# A nanobody against Pcc1: helix, loop and strand

The nanobody covered a surface of the Acetobacteraceae transcription factor Pcc1 where a helix runs through a short loop into a strand. This surface offered exposed backbone, a phenylalanine and several charged side chains.

Target sequence: MSEQFAPVEFHCVVEASPGALSRVLEPLAKRDLVPDTVRATREGATLRVSLTVLRMPVEMIHLVEGNIGQIFGVLRQETTLLAQRRAAA

Starting nanobody: EVQLVESGGGVVQPGGSLRLSCAASGFTGTTLQYYWYRQAAGIERELIASINTDGSTKYADSVKGRFTISRDNSENTMYLQMNSLRAEDTGLYYCVKFIRVPYPGGRSVSENHWGQGTLVTVSS

Structure prediction before any mutation:
């Protein structure tokens, strides 16, 4: 079992469609992870989504990032390790 | 600097076929997906097909069963085979490459790069 966790933000912009938000959330749900925050904003033909997982298993970051990057219609994706921002302050 | 050049567009009768090609050059970073989009005059663009680096494909319902996306790894070229064309398939067809670039500070960004488009006209 992994013993390491980090706070992570998964951000993406996807083509807007009825199932788009669900497809962005699926990688977390498949791994029994509940996001600490979810923000989604419709901007015309696109949907901007930000997910934060404060205790993200470090070994799963790459898997979730990869799943989001493979979504049909992803236009932009950014993954950020939030712990490094706190350490710099 | 990524360049994407589409070719193979033209005029075809309903029921006909066309094969589009997309040549990629000059890029850096990691390719995650290739897409085909299309856009008719006055209408929002439509994502119609994707192929991932592992070769898996996905299609919009509007083209499923009629269009096939493929790629040739040795030539760094992507294709769209379009069969059973209909008048509503008329439009500009764009090749798009989704590329990941790492940044300092534990940040990773992925974004699209677009070609110029090739025109497909389906008319009798």
């Amino acid at each position: 079992m992994s013993e390491q966790f980090a706070p992570v933000e998964f951000h993406c912009v996807v083509e807007a469609s009825p199932g788009a938000l669900s497809r962005v959330l699926e990688p977390l749900a498949k791994r029994d992870l509940v996001p600490d925050t979810v923000r989604a904003t419709r901007e015309g033909a696109t949907l901007r989504v930000s997910l934060t997982v404060l205790r993200m298993p470090v070994e799963m970051i790459h898997l979730v990032e990869g799943n989001i990057g493979q979504i049909f219609g992803v236009l932009r994706q950014e993954t950020t390790l939030l712990a490094q921002r706190r350490a710099a302050a | 600097e990524v360049q994407l050049v589409e070719s193979g567009g033209g005029v075809v009768q309903p029921g006909g076929s066309l094969r589009l090609s997309c040549a990629a050059s000059g890029f850096t970073g990691t390719t995650l997906q290739y897409y085909w989009y299309r856009q008719a005059a006055g209408i929002e663009r439509e994502l119609i097909a994707s192929i991932n680096t592992d070769g898996s494909t996905k299609y919009a319902d509007s083209v499923k069963g009629r269009f096939t996306i493929s790629r040739d790894n040795s030539e760094n070229t992507m294709y769209l085979q379009m069969n059973s064309l209909r008048a509503e398939d008329t439009g500009l067809y764009y090749c798009v490459k989704f590329i990941r670039v790492p940044y300092p500070g534990g940040r990773s960004v992925s974004e699209n790069h677009w070609g110029q488009g090739t025109l497909v006209t389906v008319s009798s």

All structures and outcomes described here were predicted by a model, and none was measured in an experiment. Residues are numbered sequentially along each chain, without an antibody numbering scheme.

At the start, the nanobody's first two binding loops, CDR1 and CDR2, faced the target from Gly69 to Val74, while its framework reached target Glu15 and Phe72. The third loop, CDR3, followed the target strand from Leu75 onward and also met Glu65 on the helix. Each step made one substitution in the best design so far and was judged against that design.

## CDR1 and CDR3 at the end of the helix

The first step was Y35N in CDR1, and predicted binding improved greatly. Binder Tyr35 had rested against target Gly73 and hydrogen-bonded to the backbone of Val74, whereas asparagine made no lasting contact. Elsewhere, binder Phe98 gained contact with target Gln77, and binder Asn112 lost its backbone hydrogen bond with target Leu75. Removing a bulky ring may have let the surfaces settle together, although the contacts alone do not explain so large a gain. Y35N was carried forward.

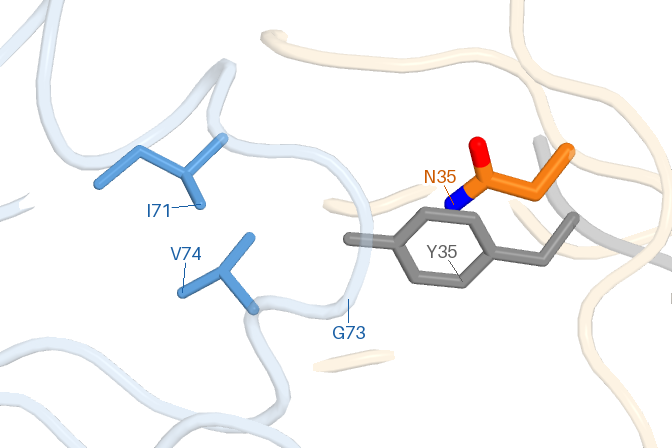
Y35N beside target Ile71, Gly73 and Val74, with the old side chain in gray, the new one in orange and target residues in blue. Each close-up shows one of several predicted models, with close polar atoms joined by dashes; the text goes by what most predictions agree on, which may be fewer bonds.

Q33Y, also in CDR1, was strongly disfavored by the calculation. Binder Gln33 had lain against target Gln70 and hydrogen-bonded to the backbone of Gly69, Gln70 and Ile71. With tyrosine, the model could not place the nanobody reliably. Glutamine's slender amide can both donate and accept hydrogen bonds, which probably suited the end of the helix better than a rigid ring.

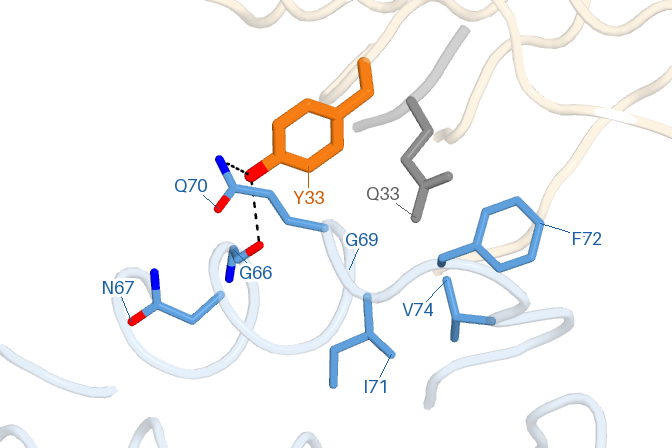
Q33Y with target residues including Gly69, Gln70, Ile71 and Phe72.

With F98I in CDR3, the modelled interface deteriorated sharply. Binder Phe98 had spanned helix, loop and strand, touching target Gly69, Val74, Leu75, Arg76 and Gln77, and the variant had no dependable binding arrangement. Isoleucine is also hydrophobic, so the breadth and flatness of the ring seem to have mattered.

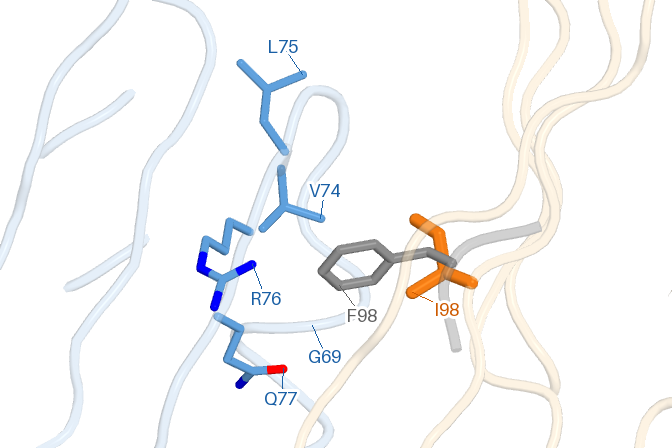
F98I laid onto the earlier design's pose, with target Gly69 and Val74 through Arg76.

Q33R was predicted to bind much more weakly. Binder Arg33 still hydrogen-bonded to the backbone of target Gly69 and Ile71 and newly reached that of Val74. However, the contacts with target Gln70 disappeared, and binder Phe98 lost touch with target Gln77. The longer, charged side chain may have found its partners at the expense of the surrounding fit.

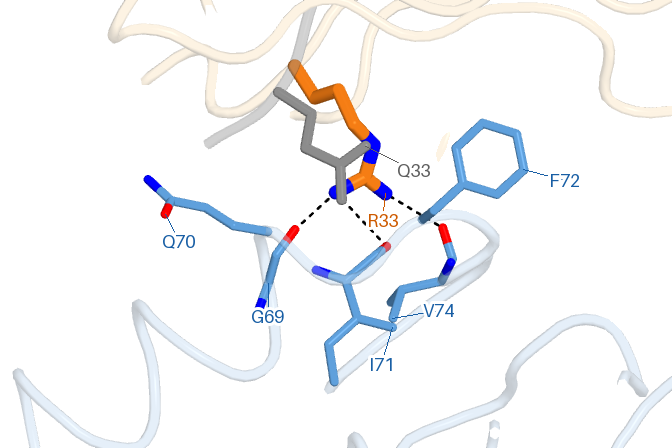
Q33R beside target Gly69 through Phe72, and Val74.

## CDR2 and the residues around the target loop

N52H in CDR2 reduced predicted binding. Binder Asn52 had leaned on target Gln70, and histidine kept that contact while adding a hydrogen bond to it. The contacts do not explain the loss. In general, a new hydrogen bond need not be a net gain, because both partners give up bonds to water to form it.

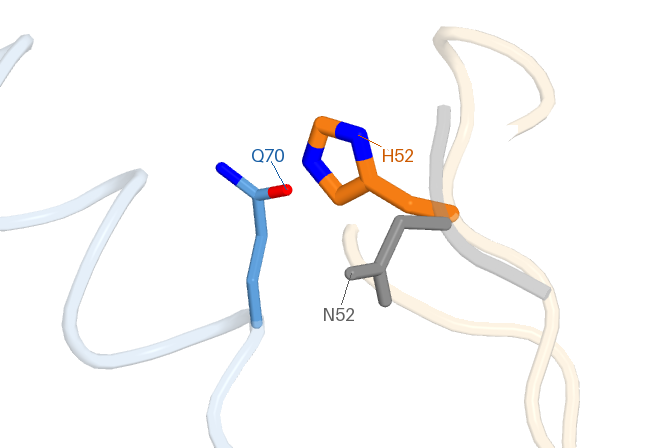
N52H next to target Gln70.

Back in CDR1, Q33D was predicted to diminish binding severely. Glutamine's hydrogen bonds to the target backbone from Gly69 to Ile71 gave way to a complex too uncertain to interpret. Aspartate is shorter, negatively charged and normally unable to donate a side-chain hydrogen bond, a likely mismatch for the carbonyl oxygens exposed where a helix ends.

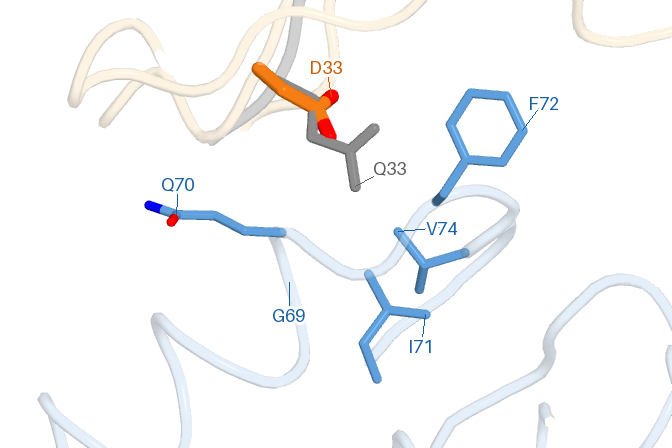
Q33D superimposed on the earlier design's pose, with target Gly69 through Phe72, and Val74.

The next step, N112S in CDR3, was heavily disfavored by the calculation. Since Y35N, binder Asn112 had only grazed target Val74 and Leu75, yet serine left the nanobody without a trustworthy placement. Such light contact does not account for the result. Asparagine may instead have helped hold CDR3 in shape.

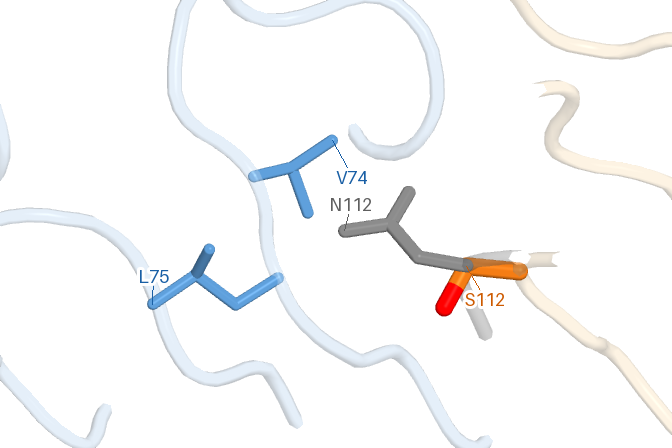
N112S laid onto the earlier design's pose, near target Val74 and Leu75.

After Y59I in CDR2, the design was predicted to bind more weakly. Binder Tyr59 had just brushed target Phe72, and isoleucine made no persistent contact. Little was lost at the interface itself, so the tyrosine may have mattered more as support for its own loop.

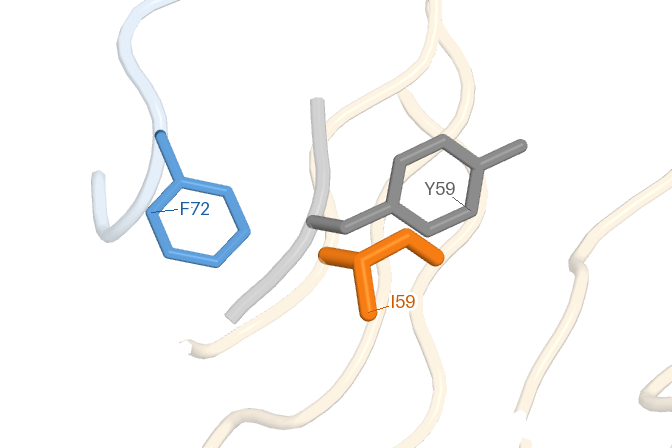
Y59I and target Phe72.

At the neighboring position, K58I lowered predicted binding. Both the binder's lysine and the isoleucine replacing it sat against target Phe72, so no lost partner explains the difference. Lysine has a long, flexible hydrocarbon stem that can lie along an aromatic ring, which a short, branched side chain may have imitated poorly.

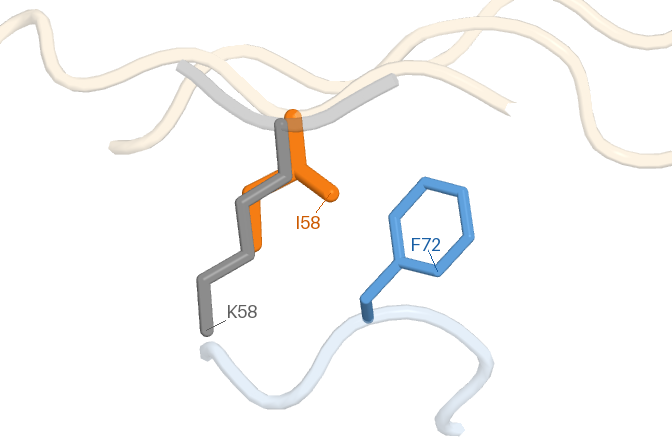
K58I beside target Phe72.

## The helix face and the adjoining strand

With L32Y in CDR1, the modelled interface improved. Binder Leu32 had touched only target Gly69, while tyrosine covered Gly66, Gly69 and Gln70. Glycines have no side chain, so two of them about a turn apart leave a flat patch on a helix, and the ring plausibly fitted it well. L32Y joined Y35N in the best design so far.

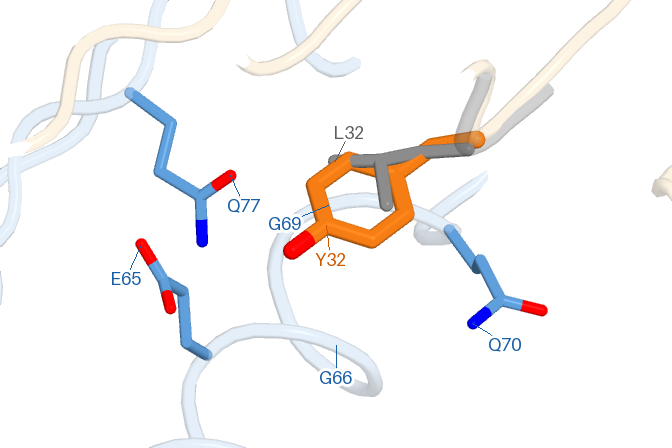
L32Y with target Glu65, Gly66, Gly69, Gln70 and Gln77.

S110R in CDR3 greatly reduced predicted binding. Binder Ser110 had nestled against target Gln77, bonding to it through both backbone and side chain. Arginine kept the backbone bond and formed a salt bridge with target Glu65, but lost the side-chain hydrogen bond, and the nanobody shifted. Binder Gln33 and Asn35 gained hydrogen bonds to target Gln70, and binder Arg45 met target Phe72, while binder Tyr32 lost its hold on the helix. Making room for arginine apparently cost more than the new contacts returned.

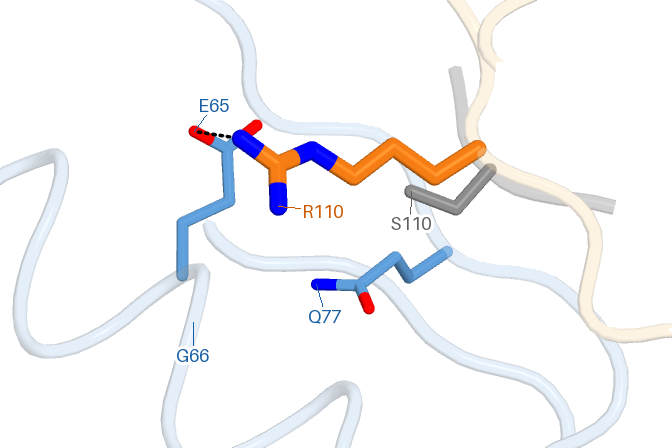
S110R near target Glu65, Gly66 and Gln77.

F98I was then tried in the design carrying Tyr32, and the calculation strongly disfavored it. Binder Phe98 had still bridged target Gly69 and the stretch from Val74 to Gln77, and isoleucine again yielded no reliable complex. The added contact with the helix evidently could not make up for this ring.

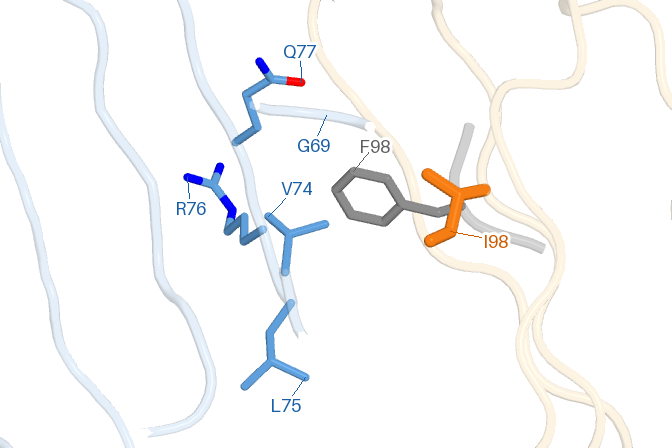
F98I superimposed on the earlier design's pose, beside target Gly69 and Val74 through Gln77.

## CDR3 along the strand

G105N left predicted binding essentially unchanged. Binder Gly105 had only skimmed target Leu81, and asparagine did the same. At this edge of the interface, the added side chain probably had room but little to engage. Glycine was retained.

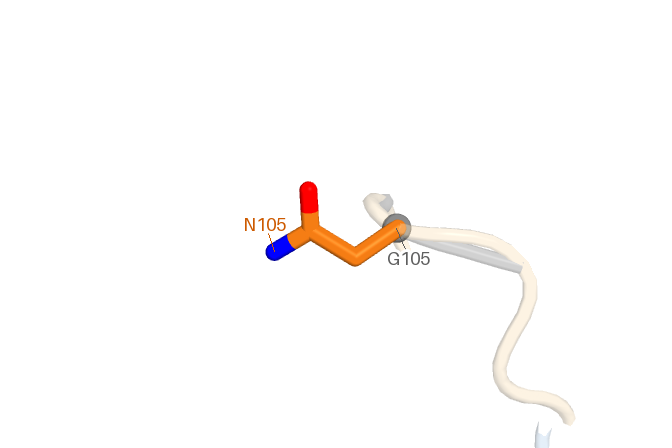
G105N, with no target residue close enough to be drawn.

R107N made little difference to the calculation's verdict. Binder Arg107 had lain against target Glu78 and formed a salt bridge with it, but also sat near the like charge of target Arg76. Asparagine instead touched target Thr80 and hydrogen-bonded to the backbone of Leu81, while binder Gly106 lost its own backbone bond to that leucine. Gains and losses may have roughly cancelled, and the substitution was not kept.

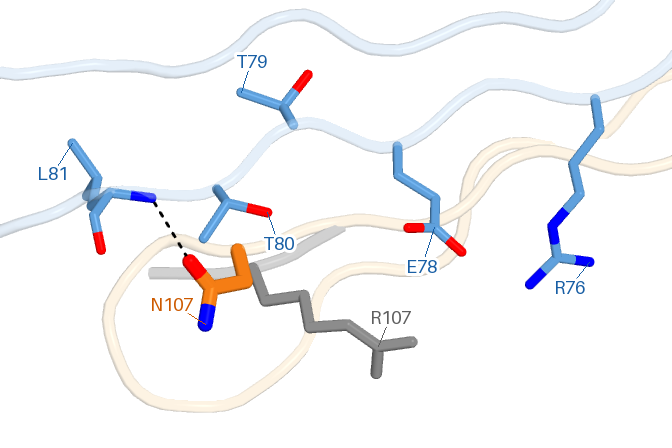
R107N alongside target Arg76 and Glu78 through Leu81.

With N112I, the modelled interface deteriorated severely. Binder Asn112 had made only glancing contact with target Val74 and Leu75, but the variant could not be positioned with any certainty. A small polar replacement and a hydrophobic one had now fared alike, suggesting a structural role specific to asparagine that the target contacts did not reveal.

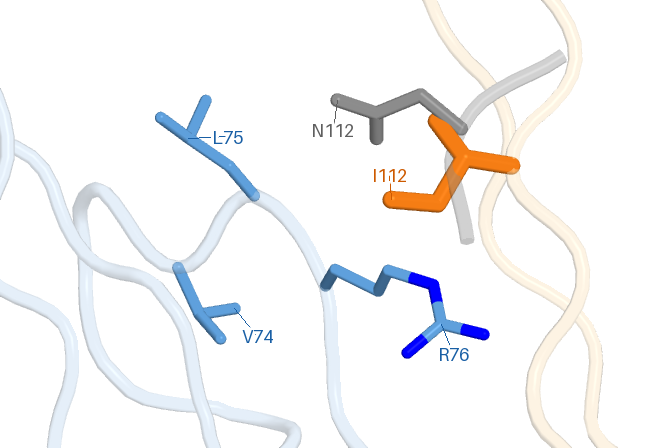
N112I laid onto the earlier design's pose, with target Val74, Leu75 and Arg76.

## CDR2 and CDR1 beside target Gln70

N52T was predicted to bind about as tightly as the best design so far. Threonine rested on target Gln70 as binder Asn52 had. Together with the histidine result, this suggests that the position accommodated compact polar side chains more readily than a ring. Asparagine stayed.

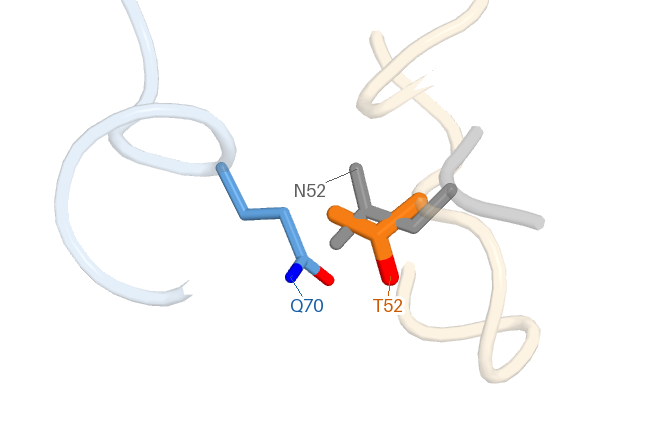
N52T next to target Gln70.

Y32T was predicted to diminish binding. Threonine traded the ring's coverage of target Gly66, Gly69 and Gln70 for a hydrogen bond to the Gly69 backbone. Binder Tyr37 and Thr53 gained hydrogen bonds to target Glu15 and Gln70, respectively, but binder Gln33 lost its bond to the target Gly69 backbone, and binder Arg100 lost its salt bridge with target Glu65. As both leucine and threonine trailed tyrosine, broad contact with the helix was probably the advantage. Tyr32 was kept.

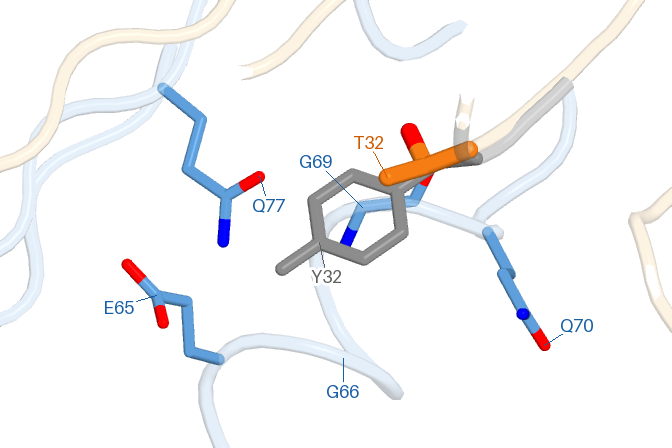
Y32T with target Glu65, Gly66, Gly69, Gln70 and Gln77.

## The whole interface

The best design overall was L32Y+Y35N. It was predicted to bind far more tightly than the starting nanobody, and its interface was modelled with confidence.

Final nanobody: EVQLVESGGGVVQPGGSLRLSCAASGFTGTTYQYNWYRQAAGIERELIASINTDGSTKYADSVKGRFTISRDNSENTMYLQMNSLRAEDTGLYYCVKFIRVPYPGGRSVSENHWGQGTLVTVSS

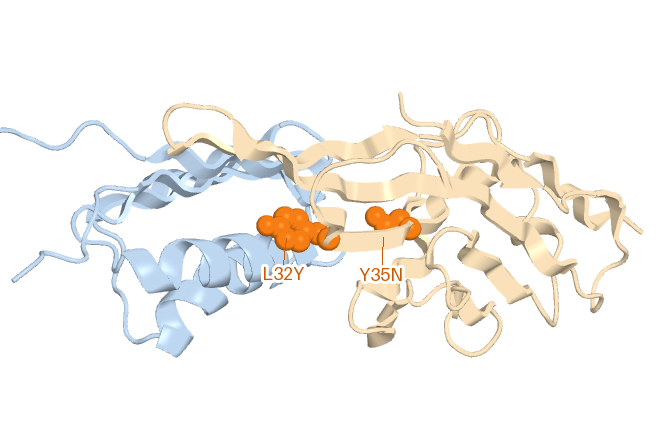
The whole final complex, with the target in pale blue, the binder in pale orange and the side chains changed by L32Y+Y35N as orange spheres.

Around the target's helix and loop, the predictions favor a binder with a broad ring at position 32 over the glycine patch, glutamine at 33 to bond with exposed backbone, and phenylalanine at 98 between helix and strand. They prefer the smaller asparagine to tyrosine at 35, a compact polar residue at 52, and binder Lys58 and Tyr59 over isoleucine near target Phe72.

Along the strand, the favored design pairs its backbone with the target's through binder Gly106, Ser108 and Ser110, while binder Arg100 reaches target Glu65 on the helix. Binder positions 105 and 107 each tolerated asparagine without gain. The predictions argue against replacing binder Gln33, Phe98 or even the lightly touching Asn112, and against a bulky arginine at 110, where a new salt bridge came with the loss of the ring's fit on the helix.